# Reading a minibinder interface on a DUF4440 protein

The target, a DUF4440 domain-containing protein from Siphonobacter: MQVIEEILQHEERLRLAMIQSNVEMLDALVSDDVIVTDPAGYLLTKADDLAAHQSGQLRIESITPQEVKIKVLLETAIVFALMKLKVWVAEVAIEGLFRYTRVWHYSENRWQIVAAHISQAEEN

The starting binder, 90 residues long: SLNLMIDQNEDDPDKLEKEMNDSLDKLEKVFSGEGKKVYAAYKKEIQKLLKEIKKADPEEKKELRKELRSVVSDFQVLVYHYANYGNKNQ

Predicted structure:
């Protein structure tokens, strides 16, 4: 119960940090050794993820949670989320529905993201 | 969004073509290195479908718009990728 509430709070901090391009918060929430599989099938590092927010090439307008399920296994929490994203790239609006599997790990008195997999989902 | 553009211009294929080409032109700079080949392939396919839609009867237009939505959805994922990450990997 309390771990689920902590993870939901961390998920909300992550969501806001991405919309605000808050690199300091992203740096705190993401493990240095994270591996992310993006929707195109590429493996990304923490440096890749932070650089995207610093570049100014991408602006996330909104991230709207549609479904969220959380499994807790000792010091690990696995989030399964369906998210609707609206982003701007080169003055063109891009919208998509994405399925996230995100792995949080508790270590050194904090939760950090250690892995994620993102796939495109179909709308209704 | 690009898929919303398809739905909003169902009755005006000429406007759809103009707006889609304008968006494609703006997105070209997002693709670098090997990504330029990816961009060119999708642009060609999208433009082919847009021309076919203009010539098609109503039943054919429905099927061609479904195909266009599918191609555009795949393209948007690649736009997101190259805008975020692809310049490092190219």
């Amino acid at each position: 119960m309390q771990v689920i509430e902590e993870i939901l709070q961390h998920e909300e901090r992550l969501r806001l940090a991405m919309i605000q391009s808050n690199v300091e918060m992203l740096d705190a929430l993401v493990s240095d050794d994270v591996i992310v599989t993006d929707p195109a099938g590429y493996l990304l590092t923490k440096a890749d993820d932070l650089a995207a927010h610093q570049s100014g090439q991408l602006r996330i307008e909104s991230i709207t949670p549609q479904e969220v399920k959380i499994k807790v296994l000792l010091e690990t929490a696995i989030v399964f989320a369906l998210m609707k994203l609206k982003v701007w790239v080169a003055e063109v609006a891009i919208e998509g529905l994405f399925r996230y599997t995100r792995v949080w790990h508790y270590s050194e008195n904090r939760w950090q993201i250690v892995a994620a997999h993102i796939s495109q989902a179909e709308e209704n | 969004s690009l898929n919303l553009m398809i739905d909003q211009n169902e009755d005006d294929p000429d406007k759809l073509e103009k707006e889609m080409n304008d968006s494609l032109d703006k997105l070209e700079k997002v693709f670098s290195g090997e990504g330029k080949k990816v961009y060119a392939a999708y642009k060609k396919e999208i433009q082919k479908l847009l021309k076919e839609i203009k010539k098609a009867d109503p039943e054919e237009k429905k099927e061609l718009r479904k195909e266009l939505r599918s191609v555009v959805s795949d393209f948007q994922v690649l736009v997101y990728h190259y805008a975020n990450y692809g310049n490092k990997n190219q």

The site combines hydrophobic target residues (L58, V87, V89, V92, I94, F98) with polar ones (D38, D48, E95, Q120). The binder meets it mainly through helix 4, with helix 2 and the N-terminus beside target V92. Every structure and binding effect here is computed, with none measured. All mutations are in the binder, and each mutant is built on, and compared with, the best design so far: the incumbent.

## Helix 4 and the contacts flanking it

Q: In what direction, if any, would E10->T/K48->E/V77->I move predicted binding?

A: It stays about level. Binder positions 10 and 48 have no steady contact before or after. I77 meets target P39, A40 and Q120 just as valine does, so an extra methyl group seems tolerable there.

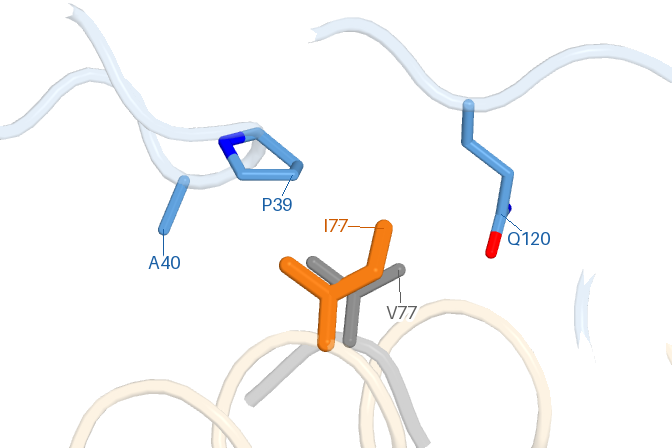
V77->I beside target P39, A40 and Q120, with the old side chain gray, the new one orange and target residues blue. Each close-up shows one of several predicted models, with close polar atoms joined by dashes; the discussion ignores those that don't recur across predictions.

Q: Is L2->E/K26->R/Y85->H a stronger or weaker predicted binder than the incumbent?

A: A weaker one. Binder position 2 leaves target V92 for W88, and the smaller H85 keeps target L44 and D48 but loses A52. R26 gains a salt bridge to target E91, which may not repay the lost hydrophobic packing.

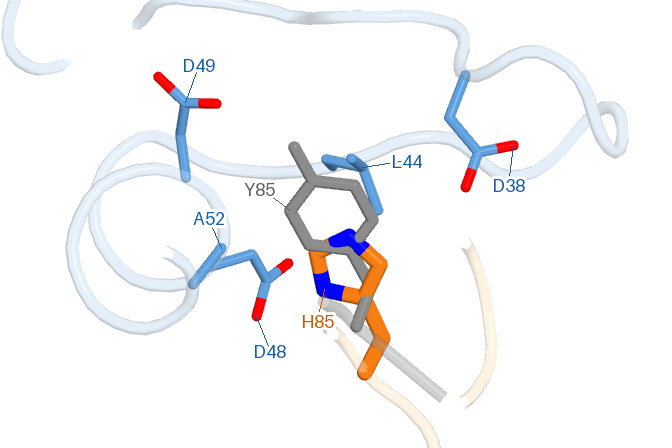
Y85->H among target L44, D48, D49 and A52.

Q: If the incumbent acquires S1->Q/V30->A, where is binding expected to go?

A: Downward. Q1 still lies against target E95, but the shorter A30 only grazes target V89. Binder L2 also leaves target V92, and binder Q76 loses its hydrogen bond to the target E95 backbone. Either mutation could be responsible.

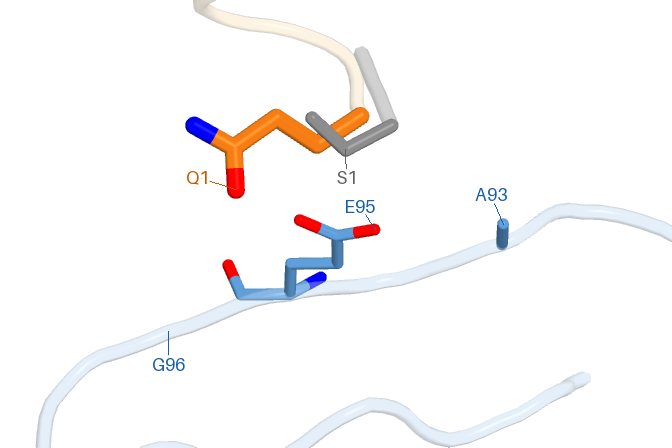
S1->Q near target A93, E95 and G96.

Q: Does L78->E/Y80->F retain less predicted affinity than the incumbent?

A: No, it holds more, and becomes the incumbent. F80 keeps tyrosine's contacts with target L58 and V87, while E78 only brushes target A40 and Y42. Shedding a hydroxyl in hydrophobic surroundings could help, but the contacts show no clear gain and the mutations are not separated.

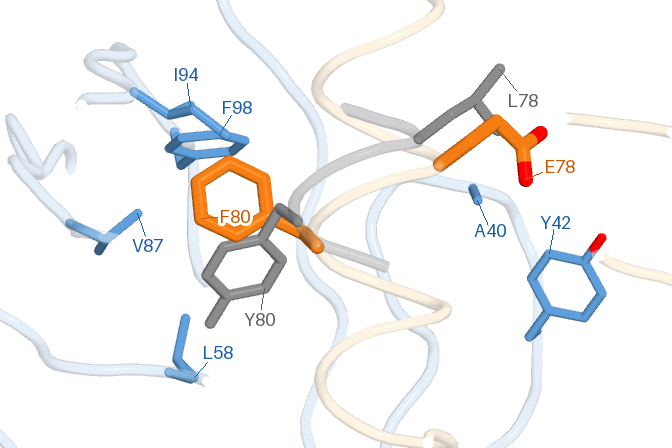
Y80->F and L78->E with target A40, Y42, L58, V87, I94 and F98.

## Around target V89, V92 and I94

Q: Which way, if any, would L2->I/L27->A/K88->Q shift modelled binding?

A: Downward. A27 loses target V89 and scarcely reaches V92, I2 leaves V92 too, and Q88 cannot form lysine's salt bridge to target D48. Binder S23, K26 and V30 also lose their packing, suggesting that helix 2 loosens without its leucine.

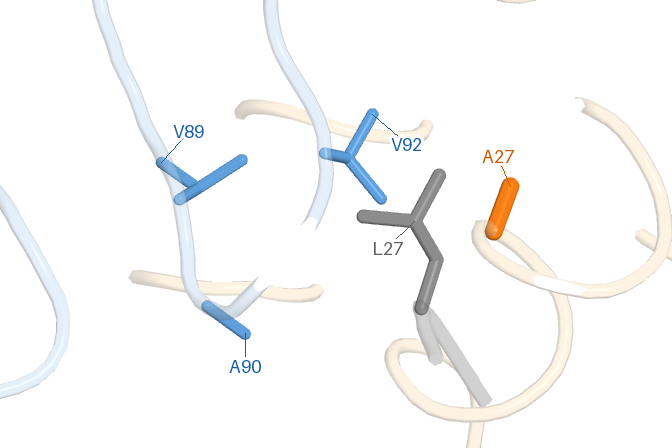
L27->A facing target V89, A90 and V92.

Q: Which better describes L2->W/V79->Y/K88->L in the prediction: stronger or weaker?

A: Weaker. W2 and Y79 keep the old partners, but L88 forfeits the salt bridge to target D48. Binder L27 slips off target V89, and binder Q76 loses its bond to the target E95 backbone. The larger rings may be displacing their neighbors.

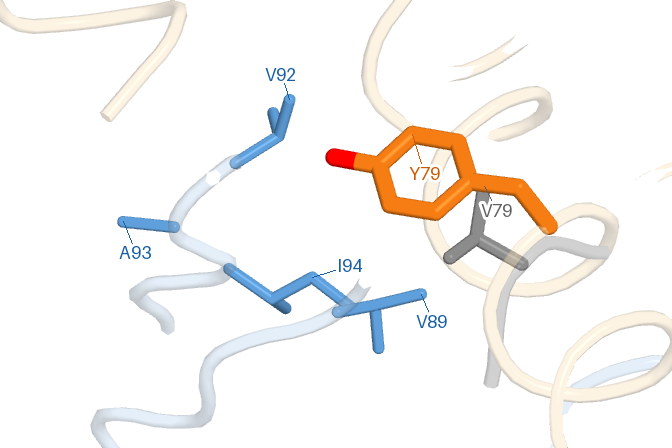
V79->Y beside target V89, V92, A93 and I94.

Q: Suppose the incumbent takes L2->F alone. Where does predicted binding move?

A: Probably nowhere. F2 trades target V92 for I94, one hydrophobic partner for another. Binder S73 gains a hydrogen bond to target Q120, while binder K88 loses its salt bridge, with no clear net effect.

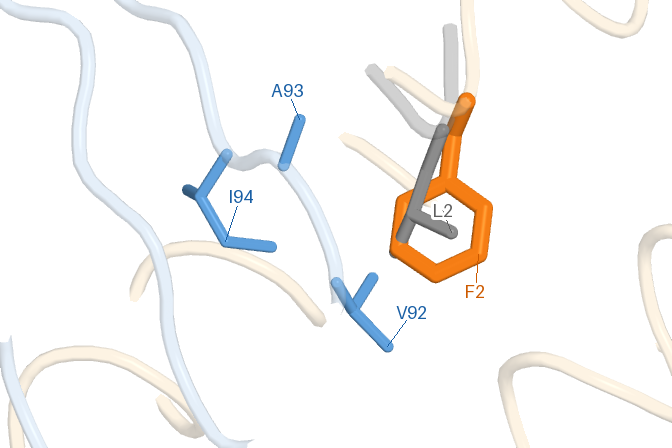
L2->F near target V92, A93 and I94.

Q: Is F80->M predicted to retain less affinity than the incumbent?

A: No, it holds more, and is carried forward. M80 keeps target L58 and V87 and adds I94 and F98. A flexible thioether chain plausibly fits this hydrophobic cluster better than a rigid ring. Binder L2 also gains a backbone hydrogen bond to target A93, and binder Q76 a hydrogen bond to target Q120.

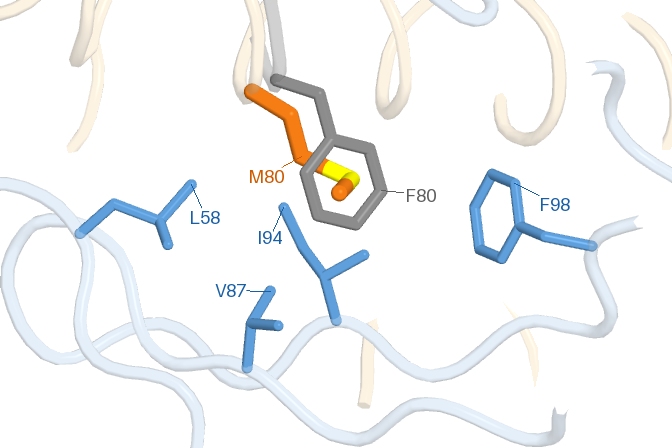
F80->M among target L58, V87, I94 and F98.

Q: In what direction would L4->K/L27->Q/Y82->H move computed binding?

A: Downward. K4 gains a salt bridge to target E95 and Q27 a hydrogen bond to the target V89 backbone. However, H82 loses tyrosine's hydrogen bond to target Y42, and binder L2 loses both target V92 and A93. The new polar contacts apparently fail to compensate.

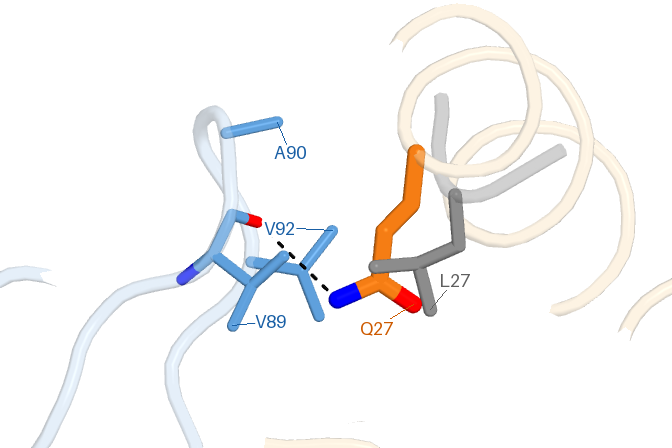
L27->Q against target V89, A90 and V92.

## The N-terminal edge and the outer helices

Q: Does S1->Y/K88->R make a stronger or a weaker binder in the model?

A: A weaker one. Y1 adds target K86 to serine's partners, and R88 forms a salt bridge to target D48, where the incumbent's lysine has no steady contact. Binder Q76 loses its bond to target Q120, but otherwise the contacts leave the decline unexplained.

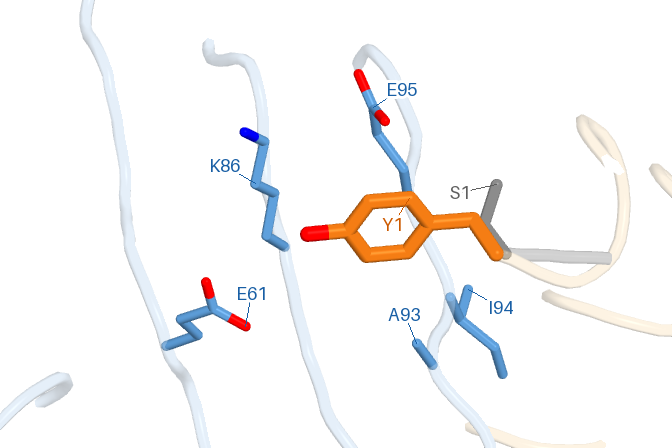
S1->Y near target K86, A93, I94 and E95.

Q: Were the incumbent to acquire K29->P/E34->K, how would predicted binding respond?

A: It most likely stays flat. Binder K29 only skims target A90, and P29 has no steady contact, nor does either residue at 34. Proline can disrupt a helix, so this result says little about folding.

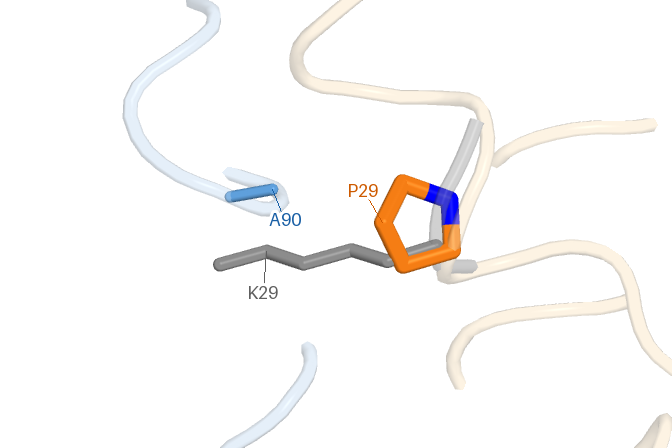
K29->P near target A90.

Q: Does L4->H/K26->R/Q76->E retain less computed affinity?

A: Yes, it retains less. H4 is clear of the target and R26 stays on target V92. E76 keeps target I94 but loses the hydrogen bonds to target Q120 and the E95 backbone. Glutamate lacks glutamine's amide donor and brings negative charge near E95, making it the likeliest cause. Binder S1 and L2 also lose target A93.

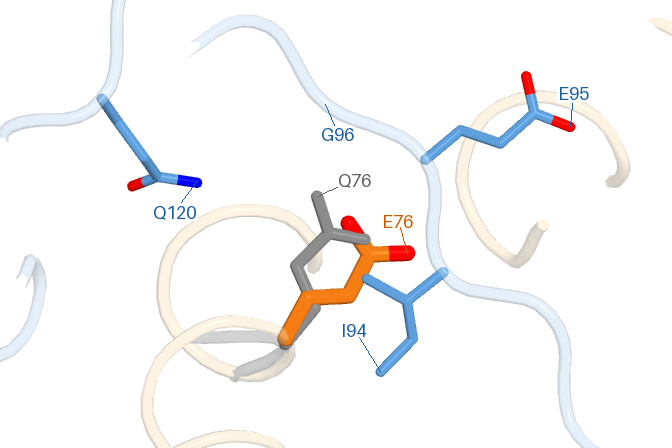
Q76->E beside target I94, E95, G96 and Q120.

Q: Which way does L2->R move predicted binding, if at all?

A: Downward. Leucine packs against target V92 and bonds through its backbone to A93. Arginine instead forms a salt bridge to target E123, close to the like charge of target K84. Binder S1 loses target A93, I94 and E95, so this mutation appears to dislodge the N-terminus.

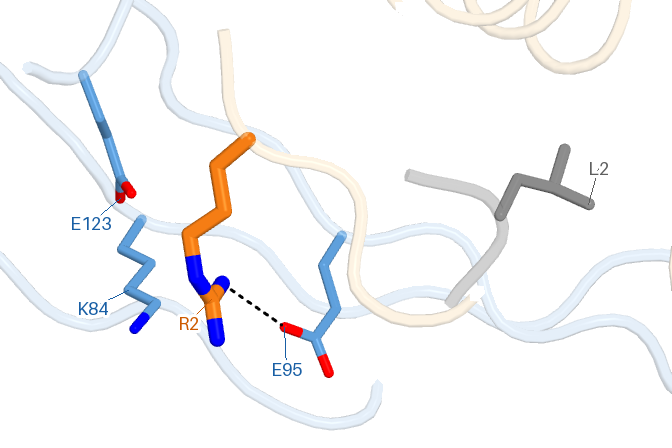
L2->R with target K84, E95 and E123, the old binder laid onto the new pose.

## Along helix 4 and its surroundings

Q: Is the K61->Q mutant expected to be stronger or weaker?

A: Neither; it is about equivalent. Neither side chain contacts the target steadily, and a new contact between binder N87 and target Q57 brings no evident benefit.

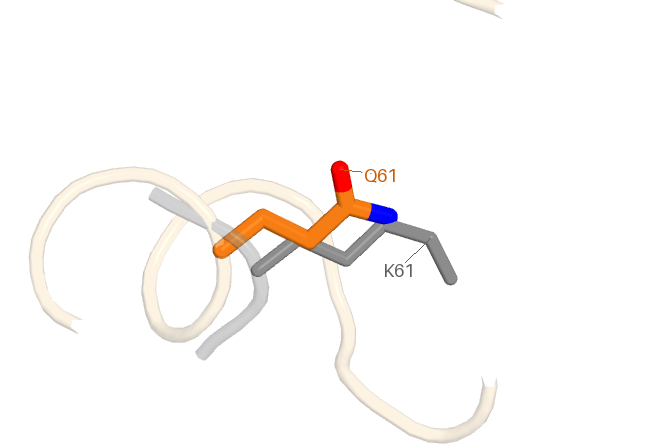
K61->Q, with no target residue close enough to draw.

Q: If the incumbent gains V77->W, where would modelled binding head?

A: Sharply downward. W77 keeps target P39, F98 and Q120 but exchanges A40 for I118. Binder M80 loses target L58, and binder Q76 its bond to target Q120. A space that accepts valine or isoleucine seems too tight for an indole, which may pry helix 4 out of position.

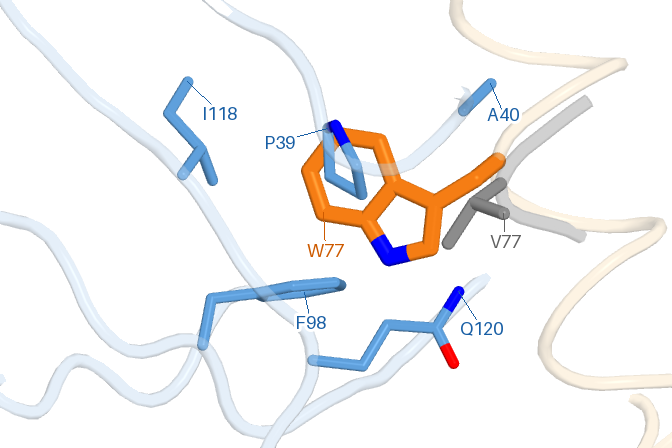
V77->W among target P39, A40, F98, I118 and Q120.

Q: Does N3->L/S23->A/N84->A hold less predicted affinity than the incumbent?

A: No, it holds more, and takes over as incumbent. L3 just reaches target E95, and A23 keeps serine's contact with target V92. A84 only grazes target A52, S55 and L58, whereas asparagine packs against A52 and L58. The contacts do not explain the gain; alanine's preference for helices, or removing a polar amide beside L58, might.

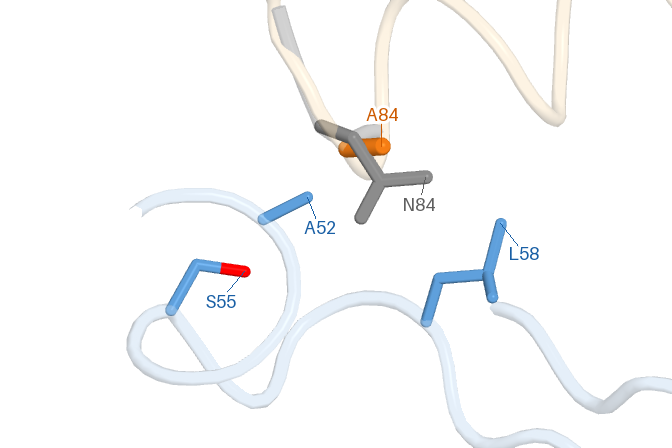
N84->A facing target A52, S55 and L58.

Q: In what direction, if any, would E63->A move expected binding?

A: It stays put. Binder position 63 has no steady target contact with either side chain, so its charge seems dispensable.

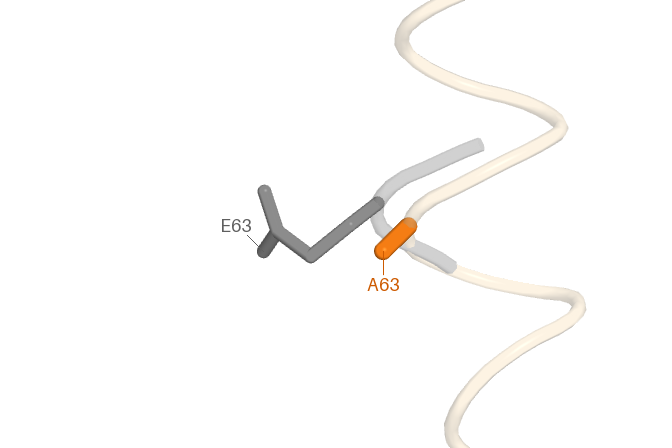
E63->A, with no target residue near enough to show.

Q: Stronger or weaker: which fits the prediction for E19->S/P58->K?

A: Neither. Both binder positions lack steady contacts before and after, and the added net positive charge has no apparent effect.

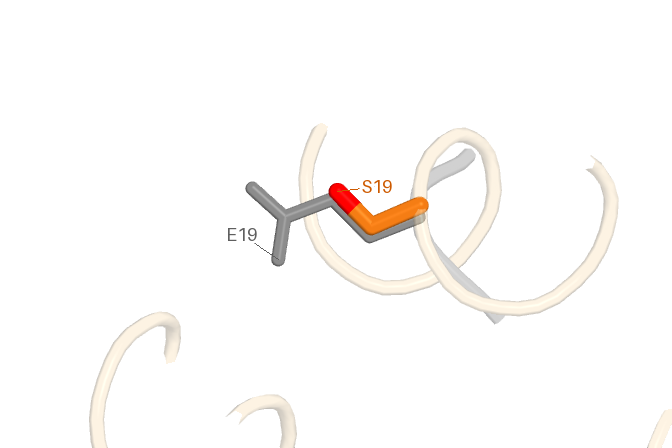
E19->S, with no target residue within drawing range.

Q: With D74->A/Y82->H in the incumbent, where would computed binding go?

A: Probably nowhere. Before and after, binder position 74 only brushes target Q120, and position 82 target Y42. This hints that Y82->H is not the main problem in the earlier mutant containing it, though that incumbent differs.

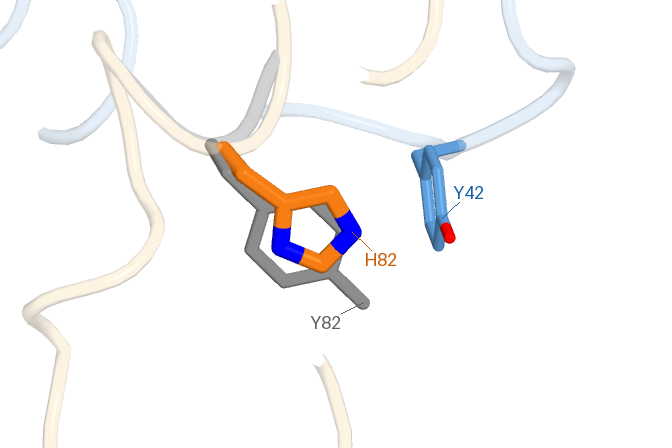
Y82->H beside target Y42.

## The whole interface

The best design overall carries N3->L/S23->A/L78->E/Y80->M/N84->A. It is predicted to bind far better than the start, with a confidently modelled interface.

Its sequence: SLLLMIDQNEDDPDKLEKEMNDALDKLEKVFSGEGKKVYAAYKKEIQKLLKEIKKADPEEKKELRKELRSVVSDFQVEVMHYAAYGNKNQ

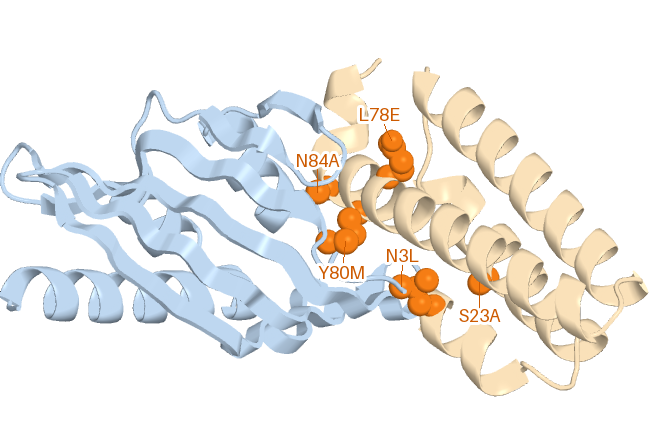
The final complex, with the target pale blue, the binder pale orange and side chains that differ from the start as orange spheres.

The predictions favor a closely fitted hydrophobic center on helix 4: methionine at binder position 80 against target L58, V87, I94 and F98, and a compact branched residue at 77. Binder L27, V30 and V79 cover target V89, while a hydrophobic residue at 2 appears to secure the N-terminus beside target V92 to I94.

Around that center, the favored design uses binder Q76 to hydrogen-bond to target Q120 and the E95 backbone. Binder E78, H81 and Y85 bond to target Y42, D38 and D49, respectively, and binder K88 pairs with target D48, though that bridge comes and goes. Alanines at 23 and 84 are favored as part of a group.

The predictions argue most clearly against tryptophan at 77 and arginine at 2. Less certainly, since other mutations accompany them, they disfavor glutamate at 76, smaller residues at 27 or 30, and trading hydrophobic packing for peripheral salt bridges. Mutations away from the target leave predicted binding about the same.